The target is the nucleoid-associated protein DWQ01_14125 from a Planctomycetota bacterium. Its site combines a glycine-rich loop, the strands on either side, and helices bearing both hydrophobic and charged side chains.

Target sequence: MAGSLGDLGGLLRQAQKMQRQVAELQEELNQRTFEGSAGGGAVTAKVSGARQILEIKIQPEVVNPEEVDLLEDLVSGAVREALRKAEESTQAEMQKVTGGMGLPGLM

Starting nanobody sequence: EVQLVESGGGLVQPGGSLTLSCAASGFTFGFYAMAWYRQAPGKKRELVAYIEVNGSTGYMKSVKGRFTISRDNAKNSVYLQMNSLRAEDTAVYYCAASEEDAPYQYWGQGTLVTVSS

Every structure and outcome here is a computed prediction, untested at the bench. Numbering runs sequentially along each chain, without an antibody scheme, and residues belong to the binder unless marked as the target's.

At the start, framework L47 rests against target V62, L70 and L74, while Y37 and R45 meet target E61. In CDR2, Y50 and E52 contact target G39. In CDR3, S98 and Q105 hydrogen-bond to target G40, and E100 and D101 form salt bridges with target K85.

Is it true that swapping S to V at position 98 and E to D at position 100 leaves binding unaffected?

Yes, predicted binding is essentially unaffected, and neither swap is kept. V98 gives up serine's hydrogen bond to the backbone of target G40 but lies against target G40 and G41. The shorter D100 stops packing against target K85 while retaining the salt bridge, and Y37 gains a hydrogen bond to target Q59. Gains and losses may cancel.

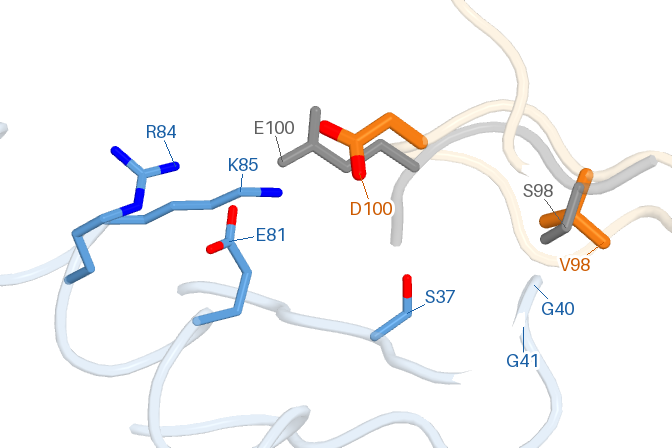
S to V at position 98 and E to D at position 100 are shown near target G40, G41 and K85, with old side chains gray, new ones orange and target residues blue. Only one of the repeated predictions is pictured each time, with dashes for its possible hydrogen bonds; some don't hold up in repeat predictions, and the text doesn't count them.

Would the variant with S to T at position 56 bind better or worse than the best design so far?

Neither; it is predicted to bind about the same, so S56 stays. Neither residue makes lasting contact with the target from this CDR2 position. Contacts shift elsewhere, including a new hydrogen bond from D101 to target S37, to no net effect.

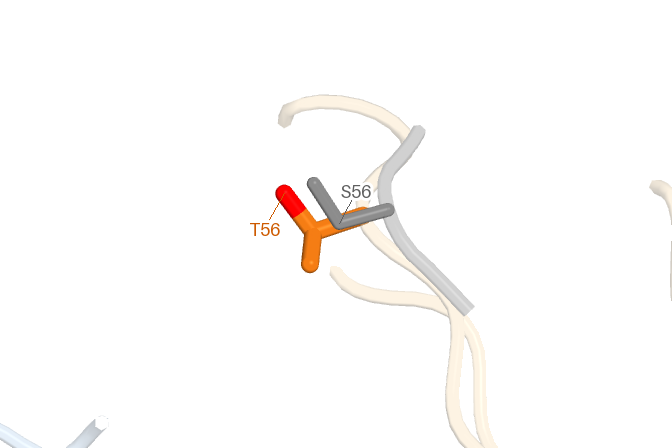
S to T at position 56 is shown, with no target residue near enough to draw.

With A to K at position 33 and E to I at position 52, does the binder become less sticky toward the target?

Yes, far less sticky by prediction, and both swaps are dropped. A33 in CDR1 originally grazes target G40, while E52 rests on target A38 and hydrogen-bonds to the backbone of target G39. The variant cannot be placed reliably. Lysine may crowd the loop, and isoleucine's side chain cannot hydrogen-bond, but their effects cannot be separated.

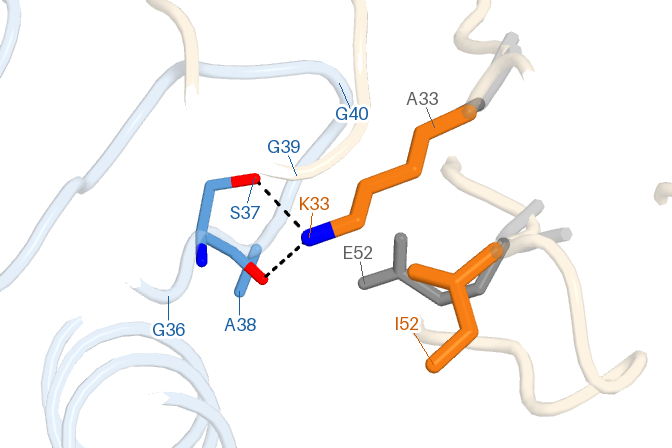
A to K at position 33 and E to I at position 52 are shown beside target A38, G39 and G40.

Does swapping Y to S at position 50 and S to N at position 98 favour or disfavour binding?

It disfavours predicted binding, so the starting design stands. Y50 normally lies against target G39 and L74, and S98 against target G40. No dependable bound arrangement emerges for the variant. Losing the ring plausibly leaves a gap, though asparagine could also contribute.

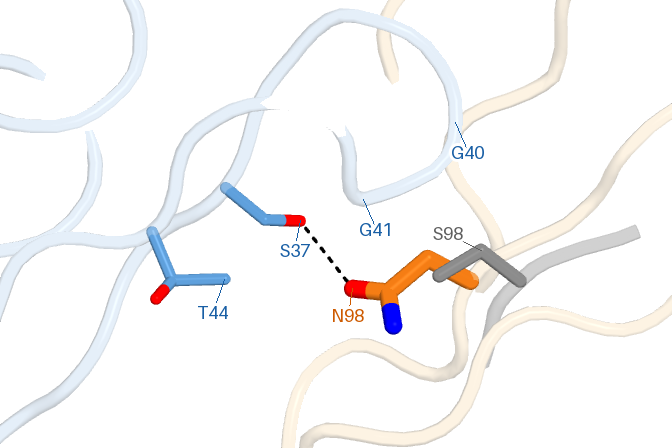
S to N at position 98 is shown with target S37, G40, G41 and T44.

Is binding unaffected by swapping only Y to M at position 50?

No, binding is predicted to drop, and Y50 stays. The variant's placement is uncertain, so methionine's contacts are unknown. This single swap suggests that hydrophobicity is insufficient here: a flat, rigid ring may cover target G39 and L74 better than a flexible chain.

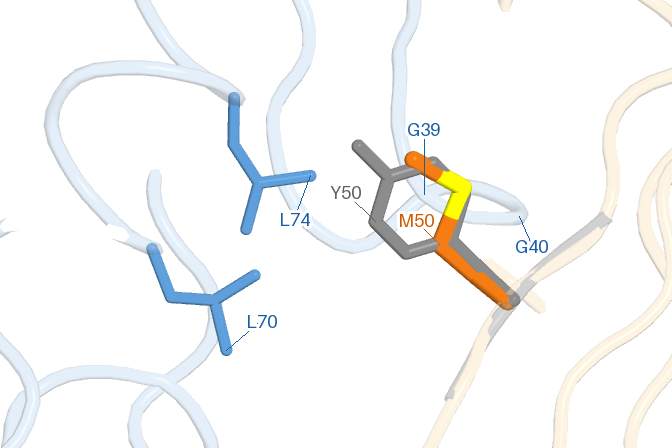
Y to M at position 50 is laid onto the earlier design's pose, near target G39, G40, L70 and L74.

Would the variant with S to A at position 98 bind better or worse than the best design so far?

About the same, as computed, and the swap is not kept. Alanine loses the hydrogen bond to target G40 but still sits against it, while E52 loses contact with target A38. As with valine, the serine hydroxyl appears dispensable.

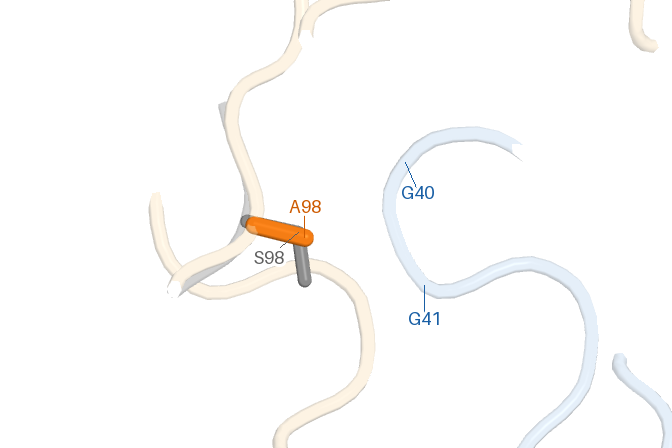
S to A at position 98 is shown beside target G40 and G41.

With Y to N at position 50 and S to N at position 98, does the binder become less sticky?

Yes, its predicted grip is far weaker, and the variant is discarded. There is no trustworthy pose to show what replaces the contacts of Y50 with target G39 and L74, or of S98 with target G40. Since the earlier S50 variant also carries N98, asparagine seems even less suitable than serine at position 50, perhaps because its amide is costly to bury beside leucine.

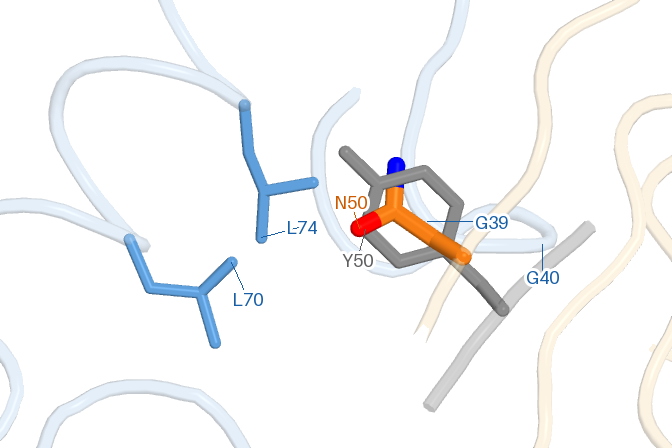
Y to N at position 50 is shown with target G39, G40, L70 and L74.

Does swapping P to S at position 103 favour or disfavour binding?

It favours predicted binding, and this variant becomes the best design so far. P103 has no persistent target contact, whereas S103 brushes target G41 and Q59. Elsewhere, Y37 gains a hydrogen bond to target Q59 and S62 to target E67, although E100 stops packing against target K85. Serine's own contacts are light, so the benefit may come from freeing CDR3 of proline's backbone constraint.

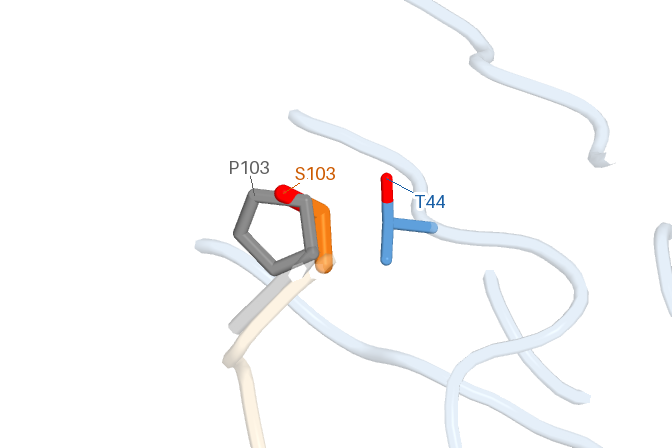
P to S at position 103 is shown near target T44.

Is it true that swapping A to G at position 33, D to G at position 101 and A to S at position 102 leaves binding unaffected?

No, predicted binding rises, and all three are carried forward. G101 loses aspartate's contact with target E35 and salt bridge with target K85, but keeps the backbone hydrogen bond to target S37. G33 still grazes target G40, and S102 adds a light touch on target S37.

Meanwhile E100 gains a hydrogen bond to the backbone of target S37, and L47 and Y50 settle against target L70, though some framework hydrogen bonds disappear. Removing an acid beside target E35 and adding flexibility may help CDR3 fit the strand, but no swap can be credited alone.

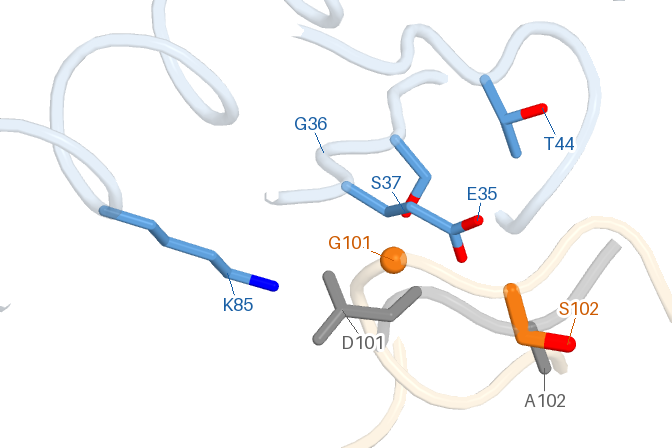
D to G at position 101 and A to S at position 102 are shown near target E35, S37, T44 and K85.

Would a variant with Y to M at position 59, E to Y at position 100 and Q to L at position 105 bind better or worse than the best design so far?

Worse, by prediction, so none is kept. Y100 contacts target E81 and K85 but loses glutamate's salt bridge with the lysine and its hydrogen bonds to target S37. L105 lies against target G41 and Q59 without glutamine's hydrogen bond to target G40. Position 59 only skims target L70 either way. The lost polar contacts probably outweigh hydrogen bonds gained elsewhere.

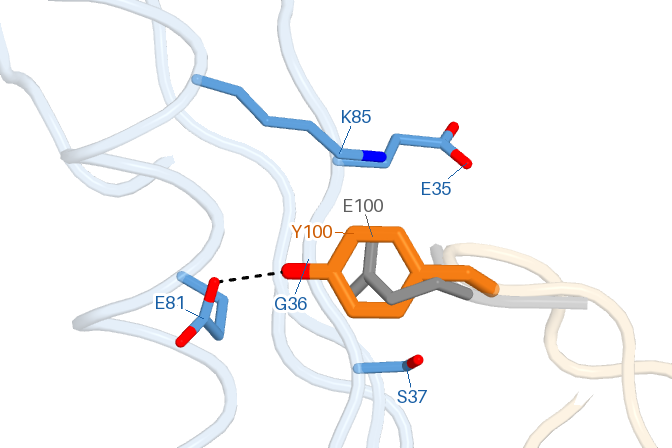
E to Y at position 100 is shown with target S37, E81 and K85.

With E to S at position 100, does the binder become less sticky?

No, it is modelled as about equally sticky, and E100 stays. Serine gives up the hydrogen bonds to target S37 and the salt bridge, instead hydrogen-bonding to target E81 and K85. It also removes a negative charge near target E81, which may offset the losses.

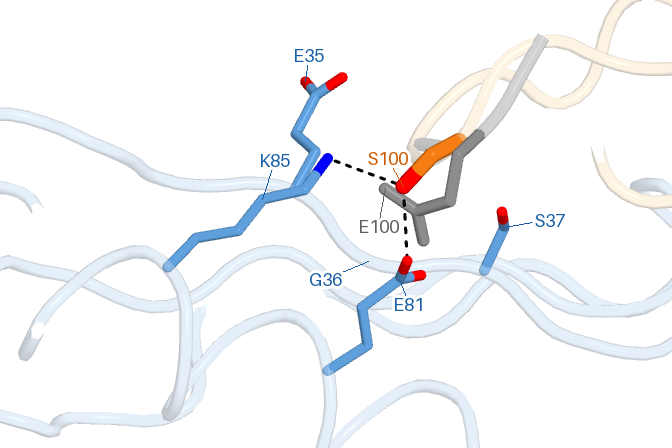
E to S at position 100 is shown beside target S37, E81 and K85.

Does swapping G to K at position 33, E to R at position 52 and S to E at position 102 favour or disfavour binding?

It strongly disfavours predicted binding, and all three are dropped. Beforehand, G33 and S102 lightly touch the target's glycine-rich loop, and E52 hydrogen-bonds to the backbone of target G39. The variant has no reliable placement. Long, charged side chains may not fit this close approach, although the cause remains unresolved.

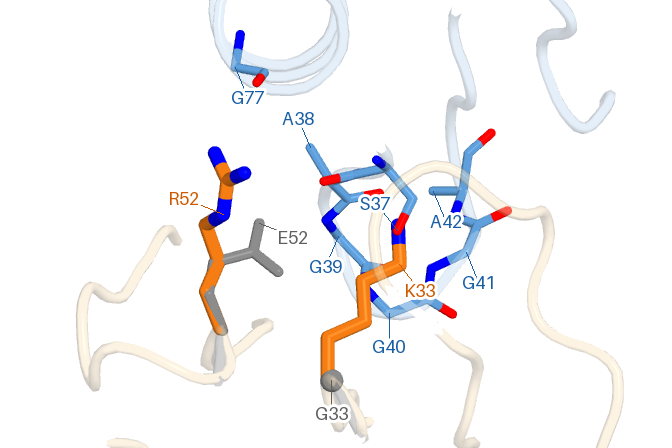
G to K at position 33 and E to R at position 52 are laid onto the earlier design's pose, near target A38, G39, G40 and G77.

Is binding unaffected by swapping E to D at position 52 and V to T at position 53?

No, binding is expected to rise, making this the best design so far. D52 preserves the contact with target A38 and the hydrogen bond to target G39, and also bonds to the backbone of target G40. Some packing by R45 and S103 is lost. The shorter acid may better match the loop's backbone NH groups. Position 53 makes no sustained contact before or after, but an indirect contribution remains possible.

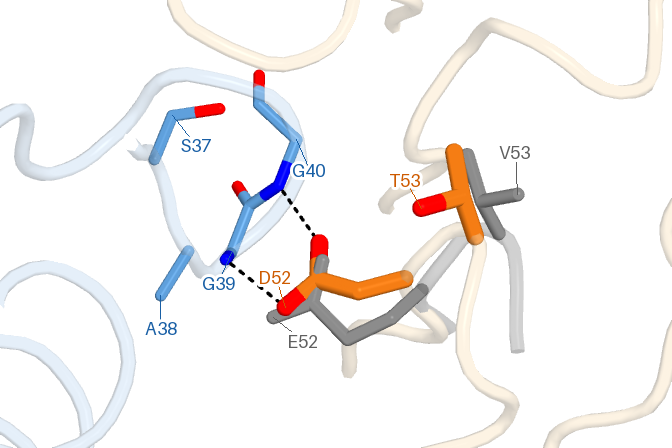
E to D at position 52 and V to T at position 53 are shown with target A38, G39 and G40.

Would the variant with only E to Y at position 100 bind better or worse than the best design so far?

It is predicted to bind worse, so E100 remains. Tyrosine lies against target G36, E81 and K85 and hydrogen-bonds to target E81. However, the bonds to target S37 and the salt bridge vanish, and L47 loses contact with target L74. Because serine is tolerated without those same glutamate contacts, tyrosine's bulk may be the problem.

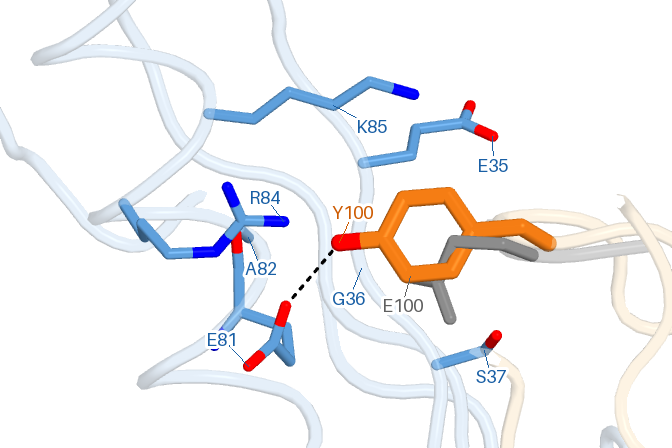
E to Y at position 100 is shown among target G36, S37, E81 and K85.

With G to D at position 101, S to A at position 102 and S to P at position 103, does the binder become less sticky?

Yes, far less sticky in the prediction, and this return to the starting CDR3 is rejected. D101 regains its salt bridge with target K85, but position 101 loses its backbone hydrogen bond to target S37, as does position 103 to target Q59. A102 makes no lasting contact, and E100 also lets go of target S37. The loop's fit seems to matter more than the added charge pair.

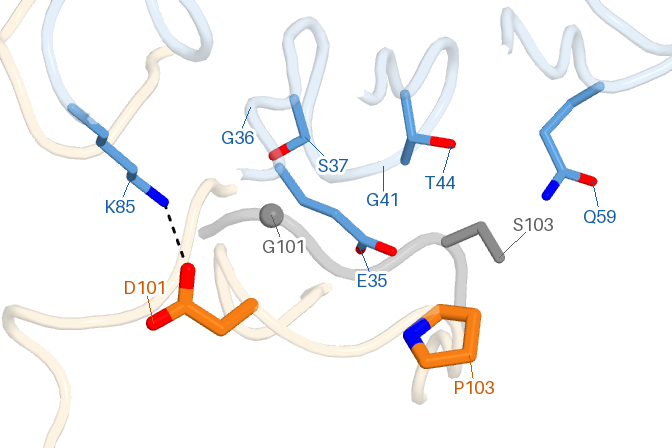
G to D at position 101 and S to P at position 103 are shown near target S37, Q59 and K85.

Does swapping D to F at position 52, E to Y at position 100 and G to K at position 101 favour or disfavour binding?

It heavily disfavours computed binding, and nothing is kept. F52 rests against target A38 and G77 but lacks aspartate's hydrogen bonds to target G39 and G40. Y100 and K101 merely brush target E35, abandoning the links to target S37 and K85. The binder shifts, and Y50 leaves target G39. New contacts, including Y50 bonding to target D73, apparently cannot compensate.

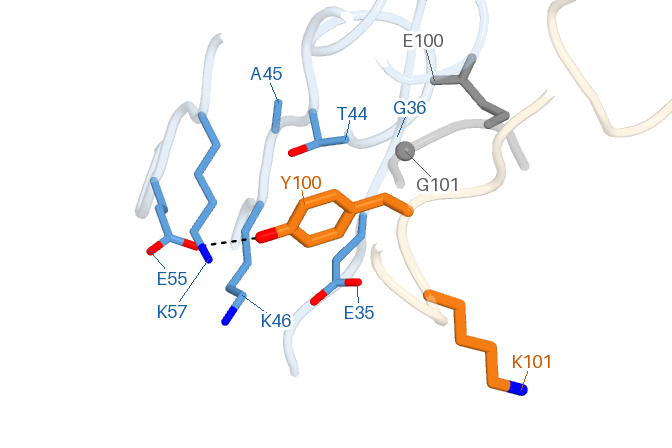
E to Y at position 100 and G to K at position 101 are shown near target E35, G36 and T44, with the old binder laid onto the new pose.

Is it true that swapping E to G at position 100 and S to P at position 103 leaves binding unaffected?

No, predicted binding drops, and neither swap is kept. G100 only grazes target S37 and K85, losing glutamate's hydrogen bonds and salt bridge. P103 retains the backbone hydrogen bond to target Q59 and rests on target T44. The contacts point toward the missing polar side chain at position 100, although proline may share responsibility.

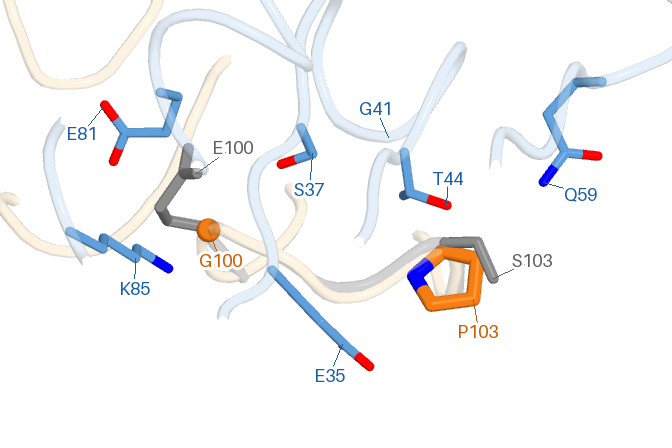
E to G at position 100 and S to P at position 103 are shown with target S37, T44, Q59 and K85.

The best design overall carries A to G at position 33, E to D at 52, V to T at 53, D to G at 101, A to S at 102 and P to S at 103. It is predicted to bind far better than the start, with a confidently modelled interface.

Final sequence: EVQLVESGGGLVQPGGSLTLSCAASGFTFGFYGMAWYRQAPGKKRELVAYIDTNGSTGYMKSVKGRFTISRDNAKNSVYLQMNSLRAEDTAVYYCAASEEGSSYQYWGQGTLVTVSS

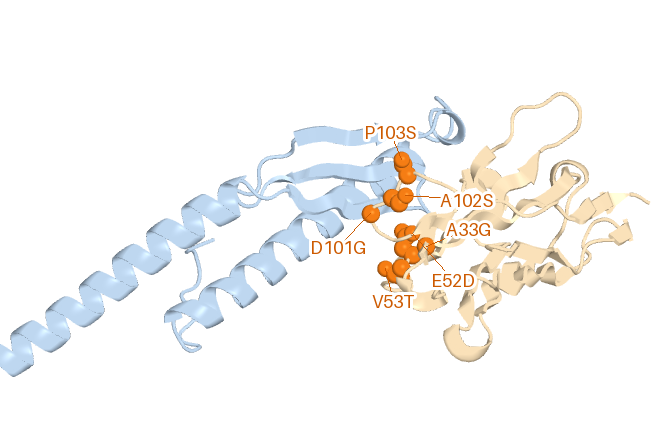
The final complex is shown with the target pale blue, the binder pale orange and side chains that differ from the start as orange spheres.

Against this target, the predictions favour hydrophobic packing on the helices combined with close hydrogen bonding around the glycine-rich loop. L47 covers target V62, L70 and L74, and aromatic Y50 spans those leucines and target G39. Y37 and R45 engage target E61, while K61 bonds to target E66 and E67, although these framework residues and L47 are never varied. At the target's loop, the favoured design has a short acid at position 52, a hydrogen-bonding Q105 and a compact residue at position 98, where a hydroxyl is optional.

In CDR3, the predictions favour a polar residue such as glutamate or serine at position 100, facing target E81 and K85. The small G101, S102 and S103 follow, in a stretch whose backbone reaches target S37 and Q59. They argue against replacing the ring at position 50, putting tyrosine at 100 or restoring proline at 103. On the evidence of combined swaps, bulky hydrophobic or positively charged residues at 52, and lysine at 33 or 101, are also best avoided.